Point mutations in a nanobody designed against a Eubacteriales flagellar biosynthesis protein

Target, a flagellar biosynthesis protein from Eubacteriales: MTKIGADFETLLKEQLDKNSGIDKNGGLQFSKHAKERVAQRGIELTPKLMTDLNNAVDKASKKGAKDIVVFDMLNAFIVNVPNKTVVTTMSGNEMRDNVFTNIDAAVIL

Starting nanobody (VHH): EVQLQESGGGLVQAGGSLRLSCAASGSTSSIQVMGWYRQAPGKQREVVAVILRKGTTSYVDSVKGRFTISRDNAKNTVYLQMNSLKPEDTAVYYCNVIGNRGGYYMEWGKGTLVTVSS

A model of the two together, with the target as the first chain:
Amino acid sequence: MTKIGADFETLLKEQLDKNSGIDKNGGLQFSKHAKERVAQRGIELTPKLMTDLNNAVDKASKKGAKDIVVFDMLNAFIVNVPNKTVVTTMSGNEMRDNVFTNIDAAVIL
Amino acid sequence: EVQLQESGGGLVQAGGSLRLSCAASGSTSSIQVMGWYRQAPGKQREVVAVILRKGTTSYVDSVKGRFTISRDNAKNTVYLQMNSLKPEDTAVYYCNVIGNRGGYYMEWGKGTLVTVSS
């Protein structure tokens, strides 16, 4: 039964990714809005960018920041620090993201 | 709606200084972050310096110690004091704001050219 084997492989991979403590996001989550903007803009979430974003969030957390903006060249990532969640990304004329946050800190990568 | 008007660009010799200014008008109470980006010929536009309403600043590593961003909240104006300029600082410099008025928005100025000759 090949489908039972494939399901097991999928579940095992998911568990290994979680148990390793090494996922590409480093615990940083992307909201549905942020994922859509990343895809729409062709932003490449490289391991280096994810490492840099996580480091910036960790530093901001130590300073008690709630919401921050992290700049990487042209892109701006709005991050909720307590939830470790990227709530949106910005690079041009942005109209609306329906987010009610105040930015406490800014980090340039 | 926010409108941005830059000034202060020009030609300067290496080692020299320039001060860029950007005045914001319109719905300025919604502005949370003001900053400067630059775009050198053949390169991607990059953030240079940003300043929060409460005065907190951040700089790209290549300009630390040479550039100082400041803002005058009463005039809704952001400044970039550029000292010890190098030819690699040659770029179009863009004023930028991030605000929140029923959602986040970003606005750009038209840019001002800075040329640093050796």
């Amino acid at each position: 039964m090949t489908k039972i084997g494939a399901d097991f492989e999928t579940l095992l991979k998911e568990q290994l990714d979680k148990n390793s403590g090494i996922d590409k996001n480093g615990g940083l989550q992307f909201s549905k809005h942020a994922k859509e903007r990343v895809a729409q803009r062709g932003i490449e979430l490289t391991p280096k960018l994810m490492t840099d974003l996580n480091n910036a969030v960790d530093k901001a957390s130590k300073k008690g920041a709630k919401d921050i903006v992290v700049f990487d060249m042209l892109n701006a990532f709005i991050v909720n620090v307590p939830n470790k969640t990227v709530v949106t990304t910005m690079s041009g004329n942005e109209m609306r993201d329906n987010v009610f946050t105040n930015i406490d800190a800014a980090v340039i990568l | 709606e926010v409108q941005l008007q830059e000034s202060g660009g020009g030609l300067v010799q290496a080692g020299g200084s320039l001060r860029l200014s950007c005045a914001a008008s319109g719905s300025t109470s919604s502005i949370q972050v003001m900053g400067w980006y630059r775009q050198a010929p053949g390169k991607q536009r990059e953030v240079v310096a940003v300043i929060l309403r409460k005065g907190t600043t951040s700089y790209v590593d290549s300009v630390k110690g040479r550039f100082t961003i400041s803002r005058d909240n009463a005039k809704n104006t952001v400044y970039l004091q550029m000292n010890s300029l190098k030819p690699e600082d040659t770029a179009v410099y863009y004023c930028n704001v991030i605000g929140n008025r029923g959602g986040y928005y970003m606005e750009w100025g038209k840019g001002t050219l800075v040329t640093v000759s050796s």

The site consists of target strands and loops that present hydrophobic side chains, including Phe71, Leu74, Ile78, Met90 and Ile108, beside a mixed stretch from Glu94 to Ala106. The nanobody meets it with framework residues and all three complementarity-determining regions (CDRs). Numbering is sequential along each chain, and residues belong to the nanobody unless assigned to the target. All structures, and all verdicts on whether a mutation helps, harms or preserves binding, are computed rather than measured.

(1) Arginine in place of Lys54, in CDR2, leaves the mutant about as likely to bind as the starting design, by the model. The lysine only grazes target Asp104, and arginine finds no stable partner despite that nearby negative charge. The starting design remains the current lead.

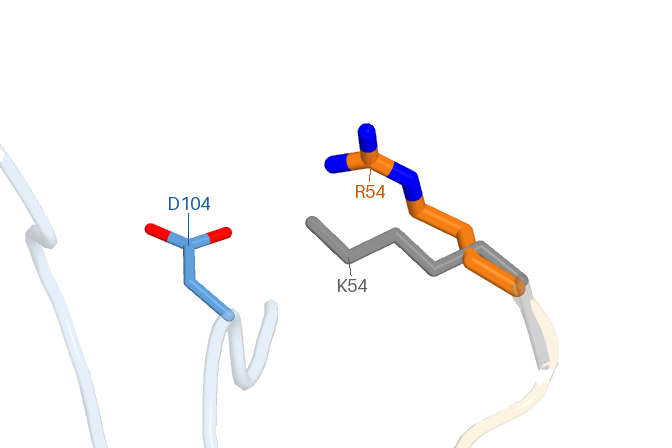
Arginine in place of Lys54 near target Asp104, with the old side chain gray, the new one orange and target residues blue. Dashes in these pictures mark polar contacts in a single prediction; the text follows the consensus of the predictions, so the two can differ.

(2) Histidine in place of Lys54 is level with the current lead by the score and is not retained. The ring brushes target Ile103 and Asp104, suggesting a peripheral position that contributes little with any of these side chains.

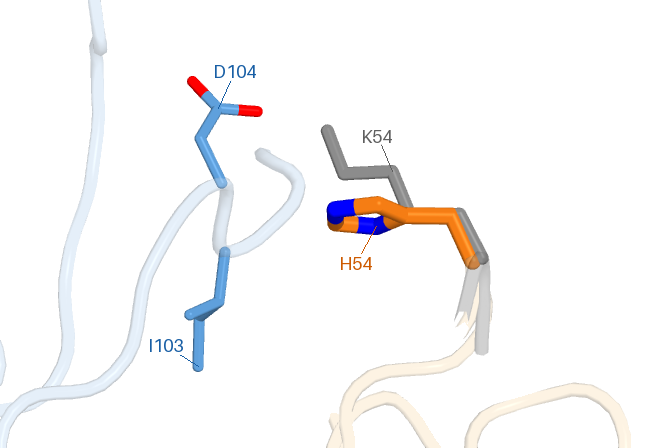
Histidine in place of Lys54, with target Ile103 and Asp104.

(3) With valine in place of Tyr59, in CDR2, the modelled likelihood of binding is essentially unchanged. Both residues make only glancing contact with target Ile108, so the aromatic ring appears dispensable to the interface. The current lead stands.

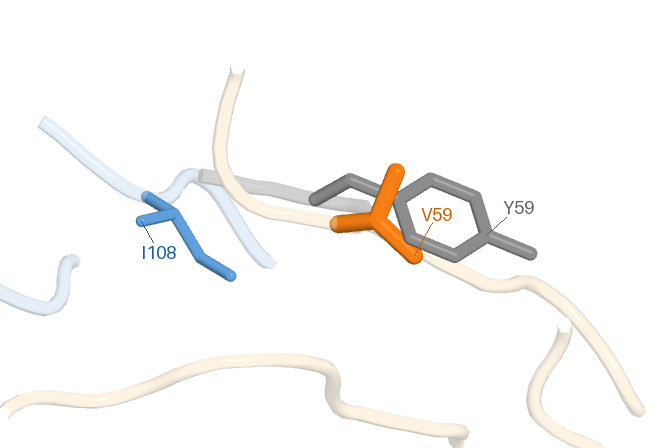
Valine in place of Tyr59, beside target Ile108.

(4) Aspartate in place of Tyr104, in CDR3, is comparable to the current lead by the score and is not kept. Tyrosine rests against target Ile78, Met90, Val99 and Ile103 and hydrogen-bonds to target Thr101. Aspartate instead bonds to the backbone of target Asp97, bringing like charges close, while Tyr105 gains contact with target Arg96. The contacts do not readily explain why losing so much hydrophobic packing costs so little.

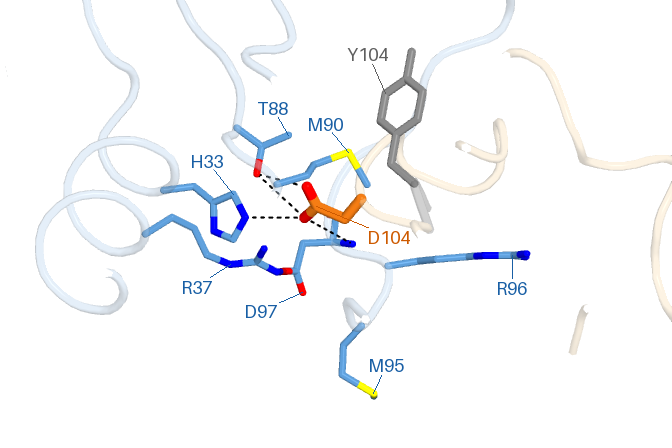
Aspartate in place of Tyr104, with target His33, Arg37, Thr88, Met90, Met95, Arg96 and Asp97.

(5) Arginine in place of Gly102, in CDR3, makes the nanobody more likely to bind, by the model. A backbone hydrogen bond to target Arg96 gives way to packing against target Phe100, and the long side chain may reach surface that glycine cannot. This mutant becomes the current lead.

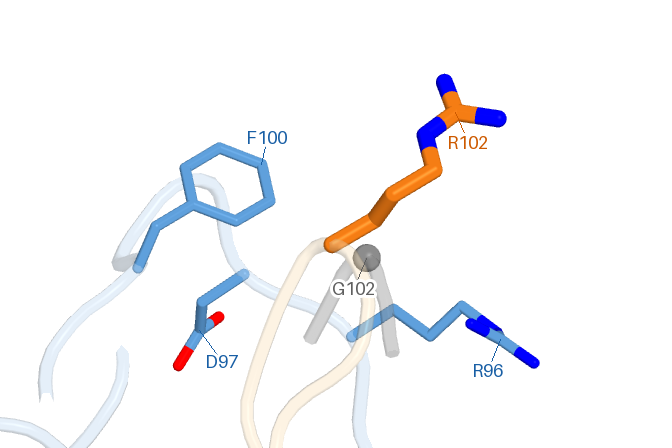
Arginine in place of Gly102, with target Arg96, Asp97 and Phe100.

(6) Tyrosine in place of Asn100, in CDR3, is far inferior by the score. Asparagine hydrogen-bonds to the backbone of target Val99 and Thr101, whereas the mutant cannot be placed reliably on the target. A bulky ring probably cannot reproduce the close polar fit of the small amide.

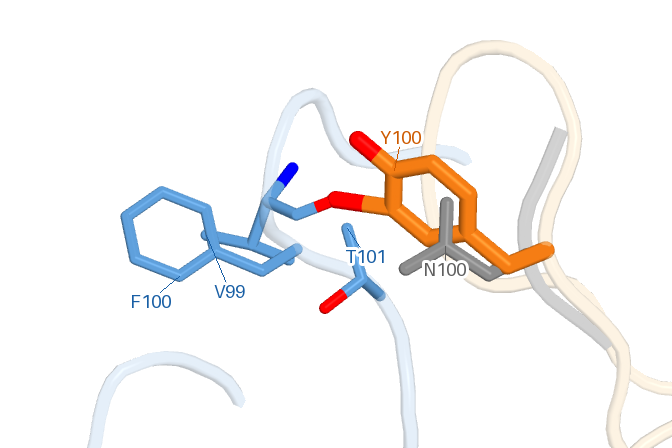
Tyrosine in place of Asn100, with target Val99, Phe100 and Thr101.

(7) The mutant with arginine in place of Ser58, in CDR2, is superior by the score. Serine touches target Ile108 and bonds to its backbone, while arginine bonds to the backbone of target Ala106 and lies against both residues. In CDR3, Tyr104 and Met106 gain main-chain hydrogen bonds with target Arg96 and Glu94, respectively, and Tyr105 meets target Met95, so the benefit may be partly indirect. The current lead now carries Arg58 and Arg102.

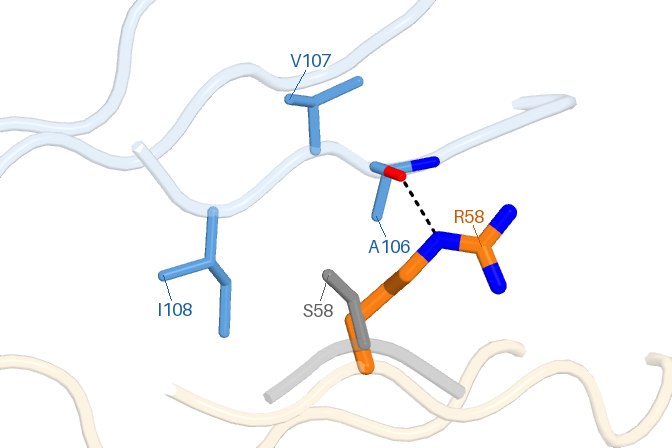
Arginine in place of Ser58, with target Ala106, Val107 and Ile108.

(8) Tryptophan in place of Tyr104 makes binding much less likely, by the model. The indole still contacts target Ile78 and Ile103, but trades target Met90 and Val99 for Thr88 and Phe100. The hydrogen bonds that tyrosine makes in the current lead, to target Asp67, Arg96 and Thr101, disappear. The larger ring seems too bulky to sit in the same way.

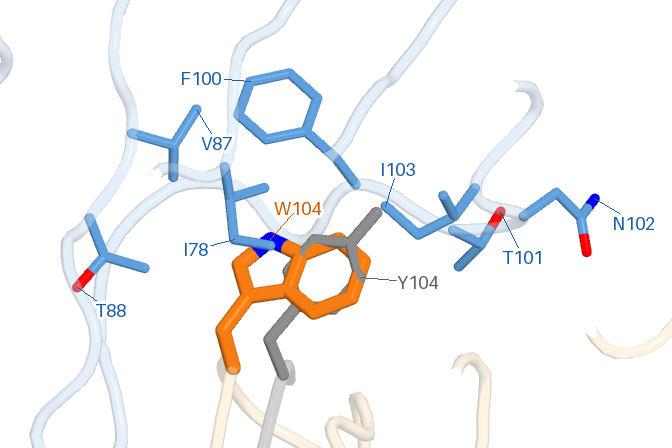
Tryptophan in place of Tyr104, with target residues including Ile78, Thr88, Phe100 and Ile103.

(9) Serine in place of Arg102 is inferior by the score. In the current lead, Arg102 makes a main-chain hydrogen bond with target Asn98. Serine loses this and leans on target Phe100, which suggests that the side chain influences how the loop lies and that touching this ring is not enough.

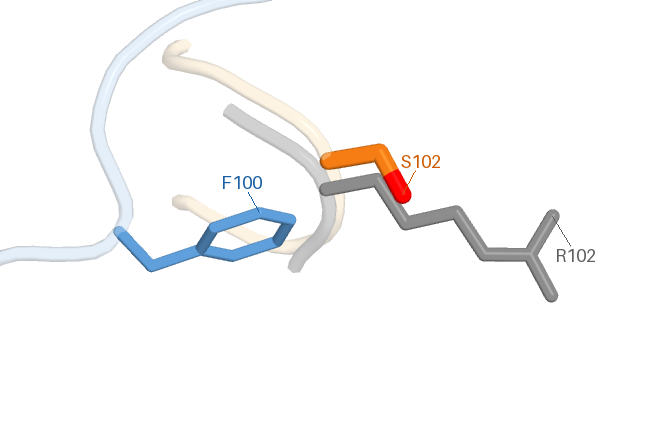
Serine in place of Arg102, beside target Phe100.

(10) With phenylalanine in place of Asn100, the nanobody is far less likely to bind, by the model. No dependable arrangement of the complex emerges. The phenyl ring has no polar group to replace the hydrogen bonds to the backbone of target Val99 and Thr101, a plausible cause of the decline.

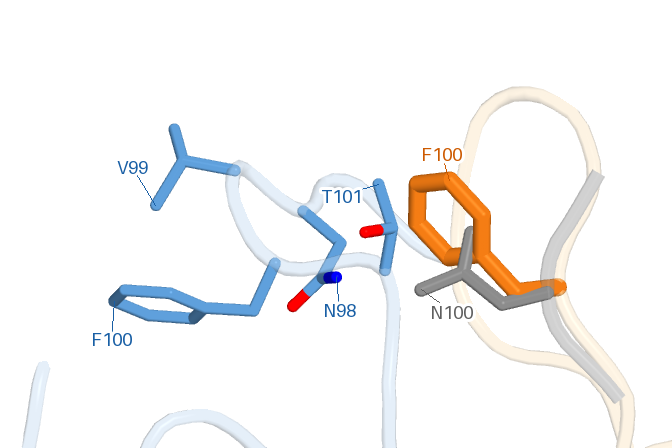
Phenylalanine in place of Asn100, with target Asn98 through Thr101.

(11) Valine in place of Arg102 proves greatly inferior by the score. The bond to target Asn98 is lost, and valine merely skims target Arg96 and Asp97. Gln32 and Met106 also lose their bonds to the backbone of target Thr101 and Glu94, respectively. A side chain that branches close to the backbone may distort this loop.

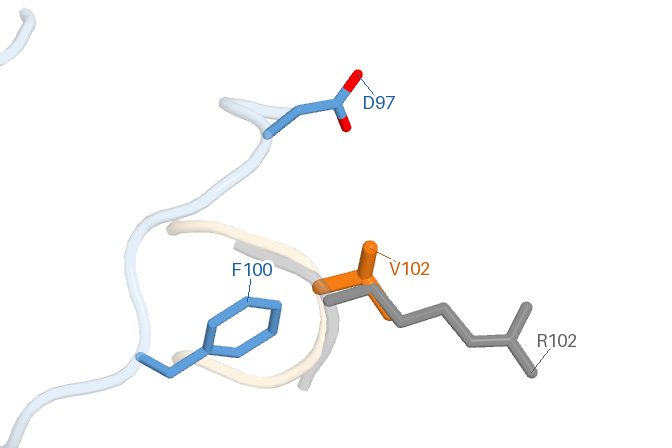
Valine in place of Arg102, with target Asp97 and Phe100.

(12) Arginine in place of Tyr105, in CDR3, leaves the mutant much less likely to bind, by the model. Both residues contact target Met95, but an aromatic ring probably suits methionine better than a flexible, charged chain does. Farther away, Gln44 loses its packing and Arg45 its main-chain bond with target Leu74, although Ile98 gains contact with target Met90.

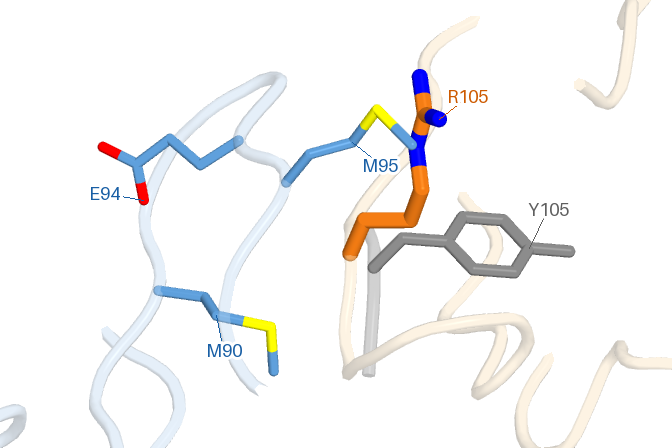
Arginine in place of Tyr105, with target Met90, Glu94 and Met95.

(13) The mutant with arginine in place of Asn100 is far inferior by the score. As with the aromatic replacements, its position on the target is uncertain. Arginine can donate hydrogen bonds, so polarity alone seems insufficient, and the backbone of target Val99 and Thr101 probably calls for the short reach of asparagine.

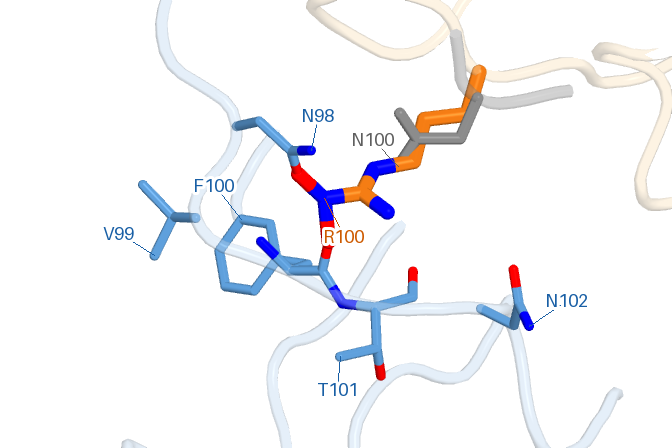
Arginine in place of Asn100, with target Asn98 through Asn102.

(14) Asparagine in place of Leu52, in CDR2, makes binding less likely, by the model. Nonpolar contact with target Ala105 is exchanged for a hydrogen bond to the backbone of target Asp104, and framework residues Tyr37 and Arg45 disengage from target Leu74. The new bond apparently does not repay the lost packing.

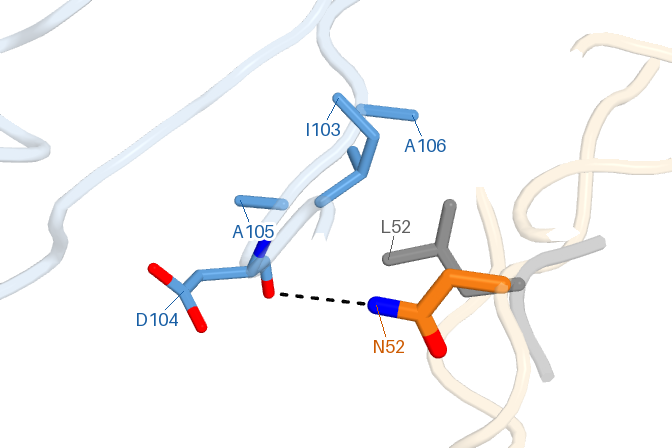
Asparagine in place of Leu52, with target Ile103 through Ala106.

(15) Leucine in place of Arg58 is, by the score, inferior by a wide margin. Leucine preserves the packing against target Ala106 and Ile108, but its side chain cannot hydrogen-bond to the target backbone, and Met106 loses its bond with target Glu94. Both serine and arginine bond to the backbone here, so a polar tip appears important.

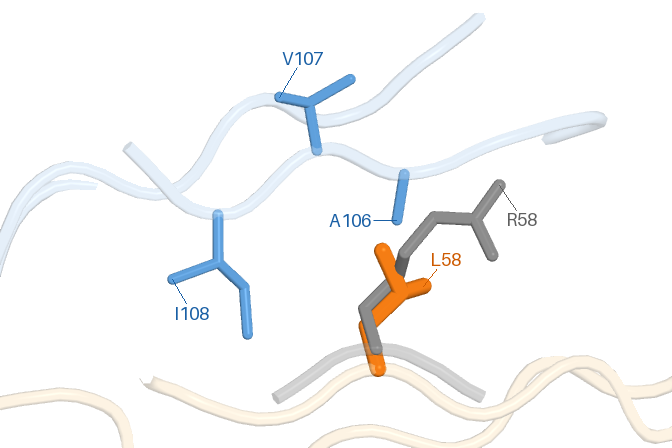
Leucine in place of Arg58, with target Ala106, Val107 and Ile108.

(16) With methionine in place of Arg102, the mutant is less likely to bind, by the model. Methionine settles against target Phe100 without the bond to target Asn98, while Tyr105 parts from target Met95 and Met106 loses its bond to target Glu94. Length without the charged guanidinium group seems inadequate.

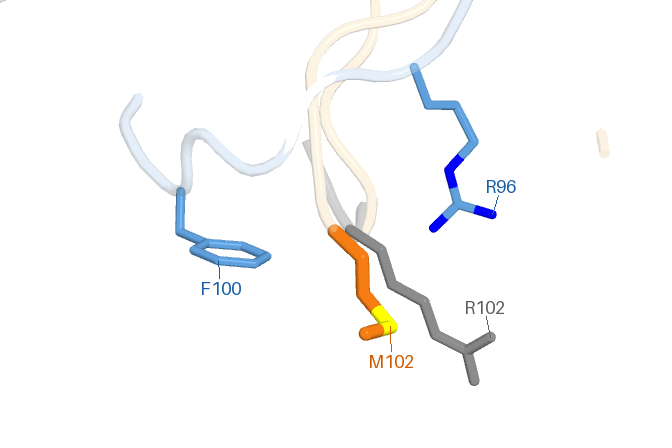
Methionine in place of Arg102, with target Arg96 and Phe100.

(17) Glycine in place of Arg102, a return to the starting residue, is inferior by the score. Only faint contacts with target Arg96 through Phe100 replace the bond to target Asn98, perhaps because glycine loosens the loop. Arg102 thus still contributes to predicted binding when Arg58 is present.

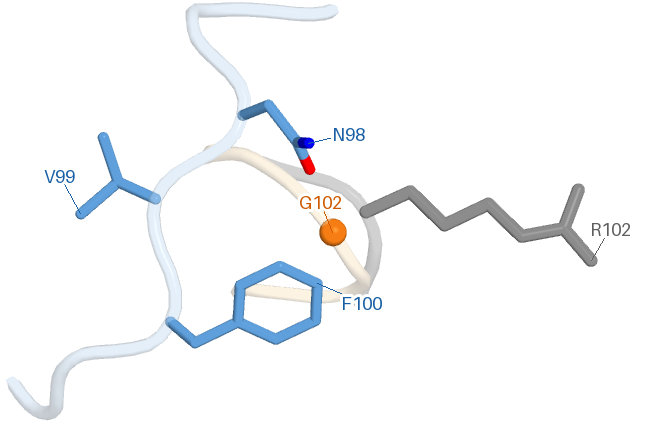
Glycine in place of Arg102, with target Asn98, Val99 and Phe100.

(18) Leucine in place of Tyr104 makes the nanobody far more likely to bind, by the model. Leucine keeps the packing against target Ile78, Met90 and Val99 and the main-chain bond with target Arg96, and adds another with target Val99. It gives up contact with target Ile103 and the bonds to target Asp67 and Thr101. Nearby, Asn100 gains contact with target Phe100, and Met106 with target Gly92. A compact hydrophobic residue may let the loop seat more closely, whereas tryptophan adds bulk and aspartate sheds bulk at the price of packing. This mutant becomes the current lead.

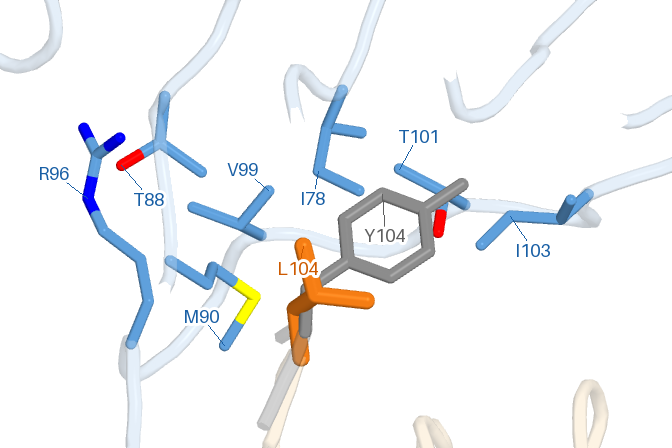
Leucine in place of Tyr104, with target residues including Ile78, Met90, Arg96 and Val99.

The best design overall carries Arg58, Arg102 and Leu104. It is far superior to the starting design by the score, and its interface is predicted with confidence.

Final nanobody: EVQLQESGGGLVQAGGSLRLSCAASGSTSSIQVMGWYRQAPGKQREVVAVILRKGTTRYVDSVKGRFTISRDNAKNTVYLQMNSLKPEDTAVYYCNVIGNRRGLYMEWGKGTLVTVSS

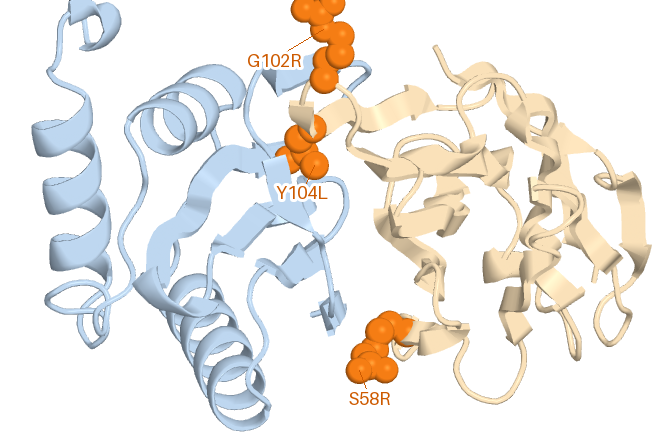
The whole final complex, with the target pale blue, the nanobody pale orange and side chains that differ from the start as orange spheres.

The predictions favor a binder that combines hydrophobic coverage with hydrogen bonds to the target backbone. Tyr37, Val47, Val50, Val60, Ile98 and Trp108 together cover target Phe71, Leu74 and Ile108, and Gln32 bonds to the target backbone, although no mutation tests these positions. CDR2 does best with nonpolar leucine at 52 and with arginine, which both packs and donates a hydrogen bond, at 58. CDR3 runs along target Glu94 to Thr101 and prefers the small amide of asparagine at 100, arginine at 102, compact hydrophobic leucine at 104 and aromatic tyrosine at 105.

The same predictions advise against large residues at 100, tryptophan at 104, arginine at 105, a polar amide at 52 and a purely nonpolar side chain at 58. Every uncharged residue tried at 102 is disfavored, valine most of all. Positions 54 and 59 tolerate the mutations tried but gain nothing from them.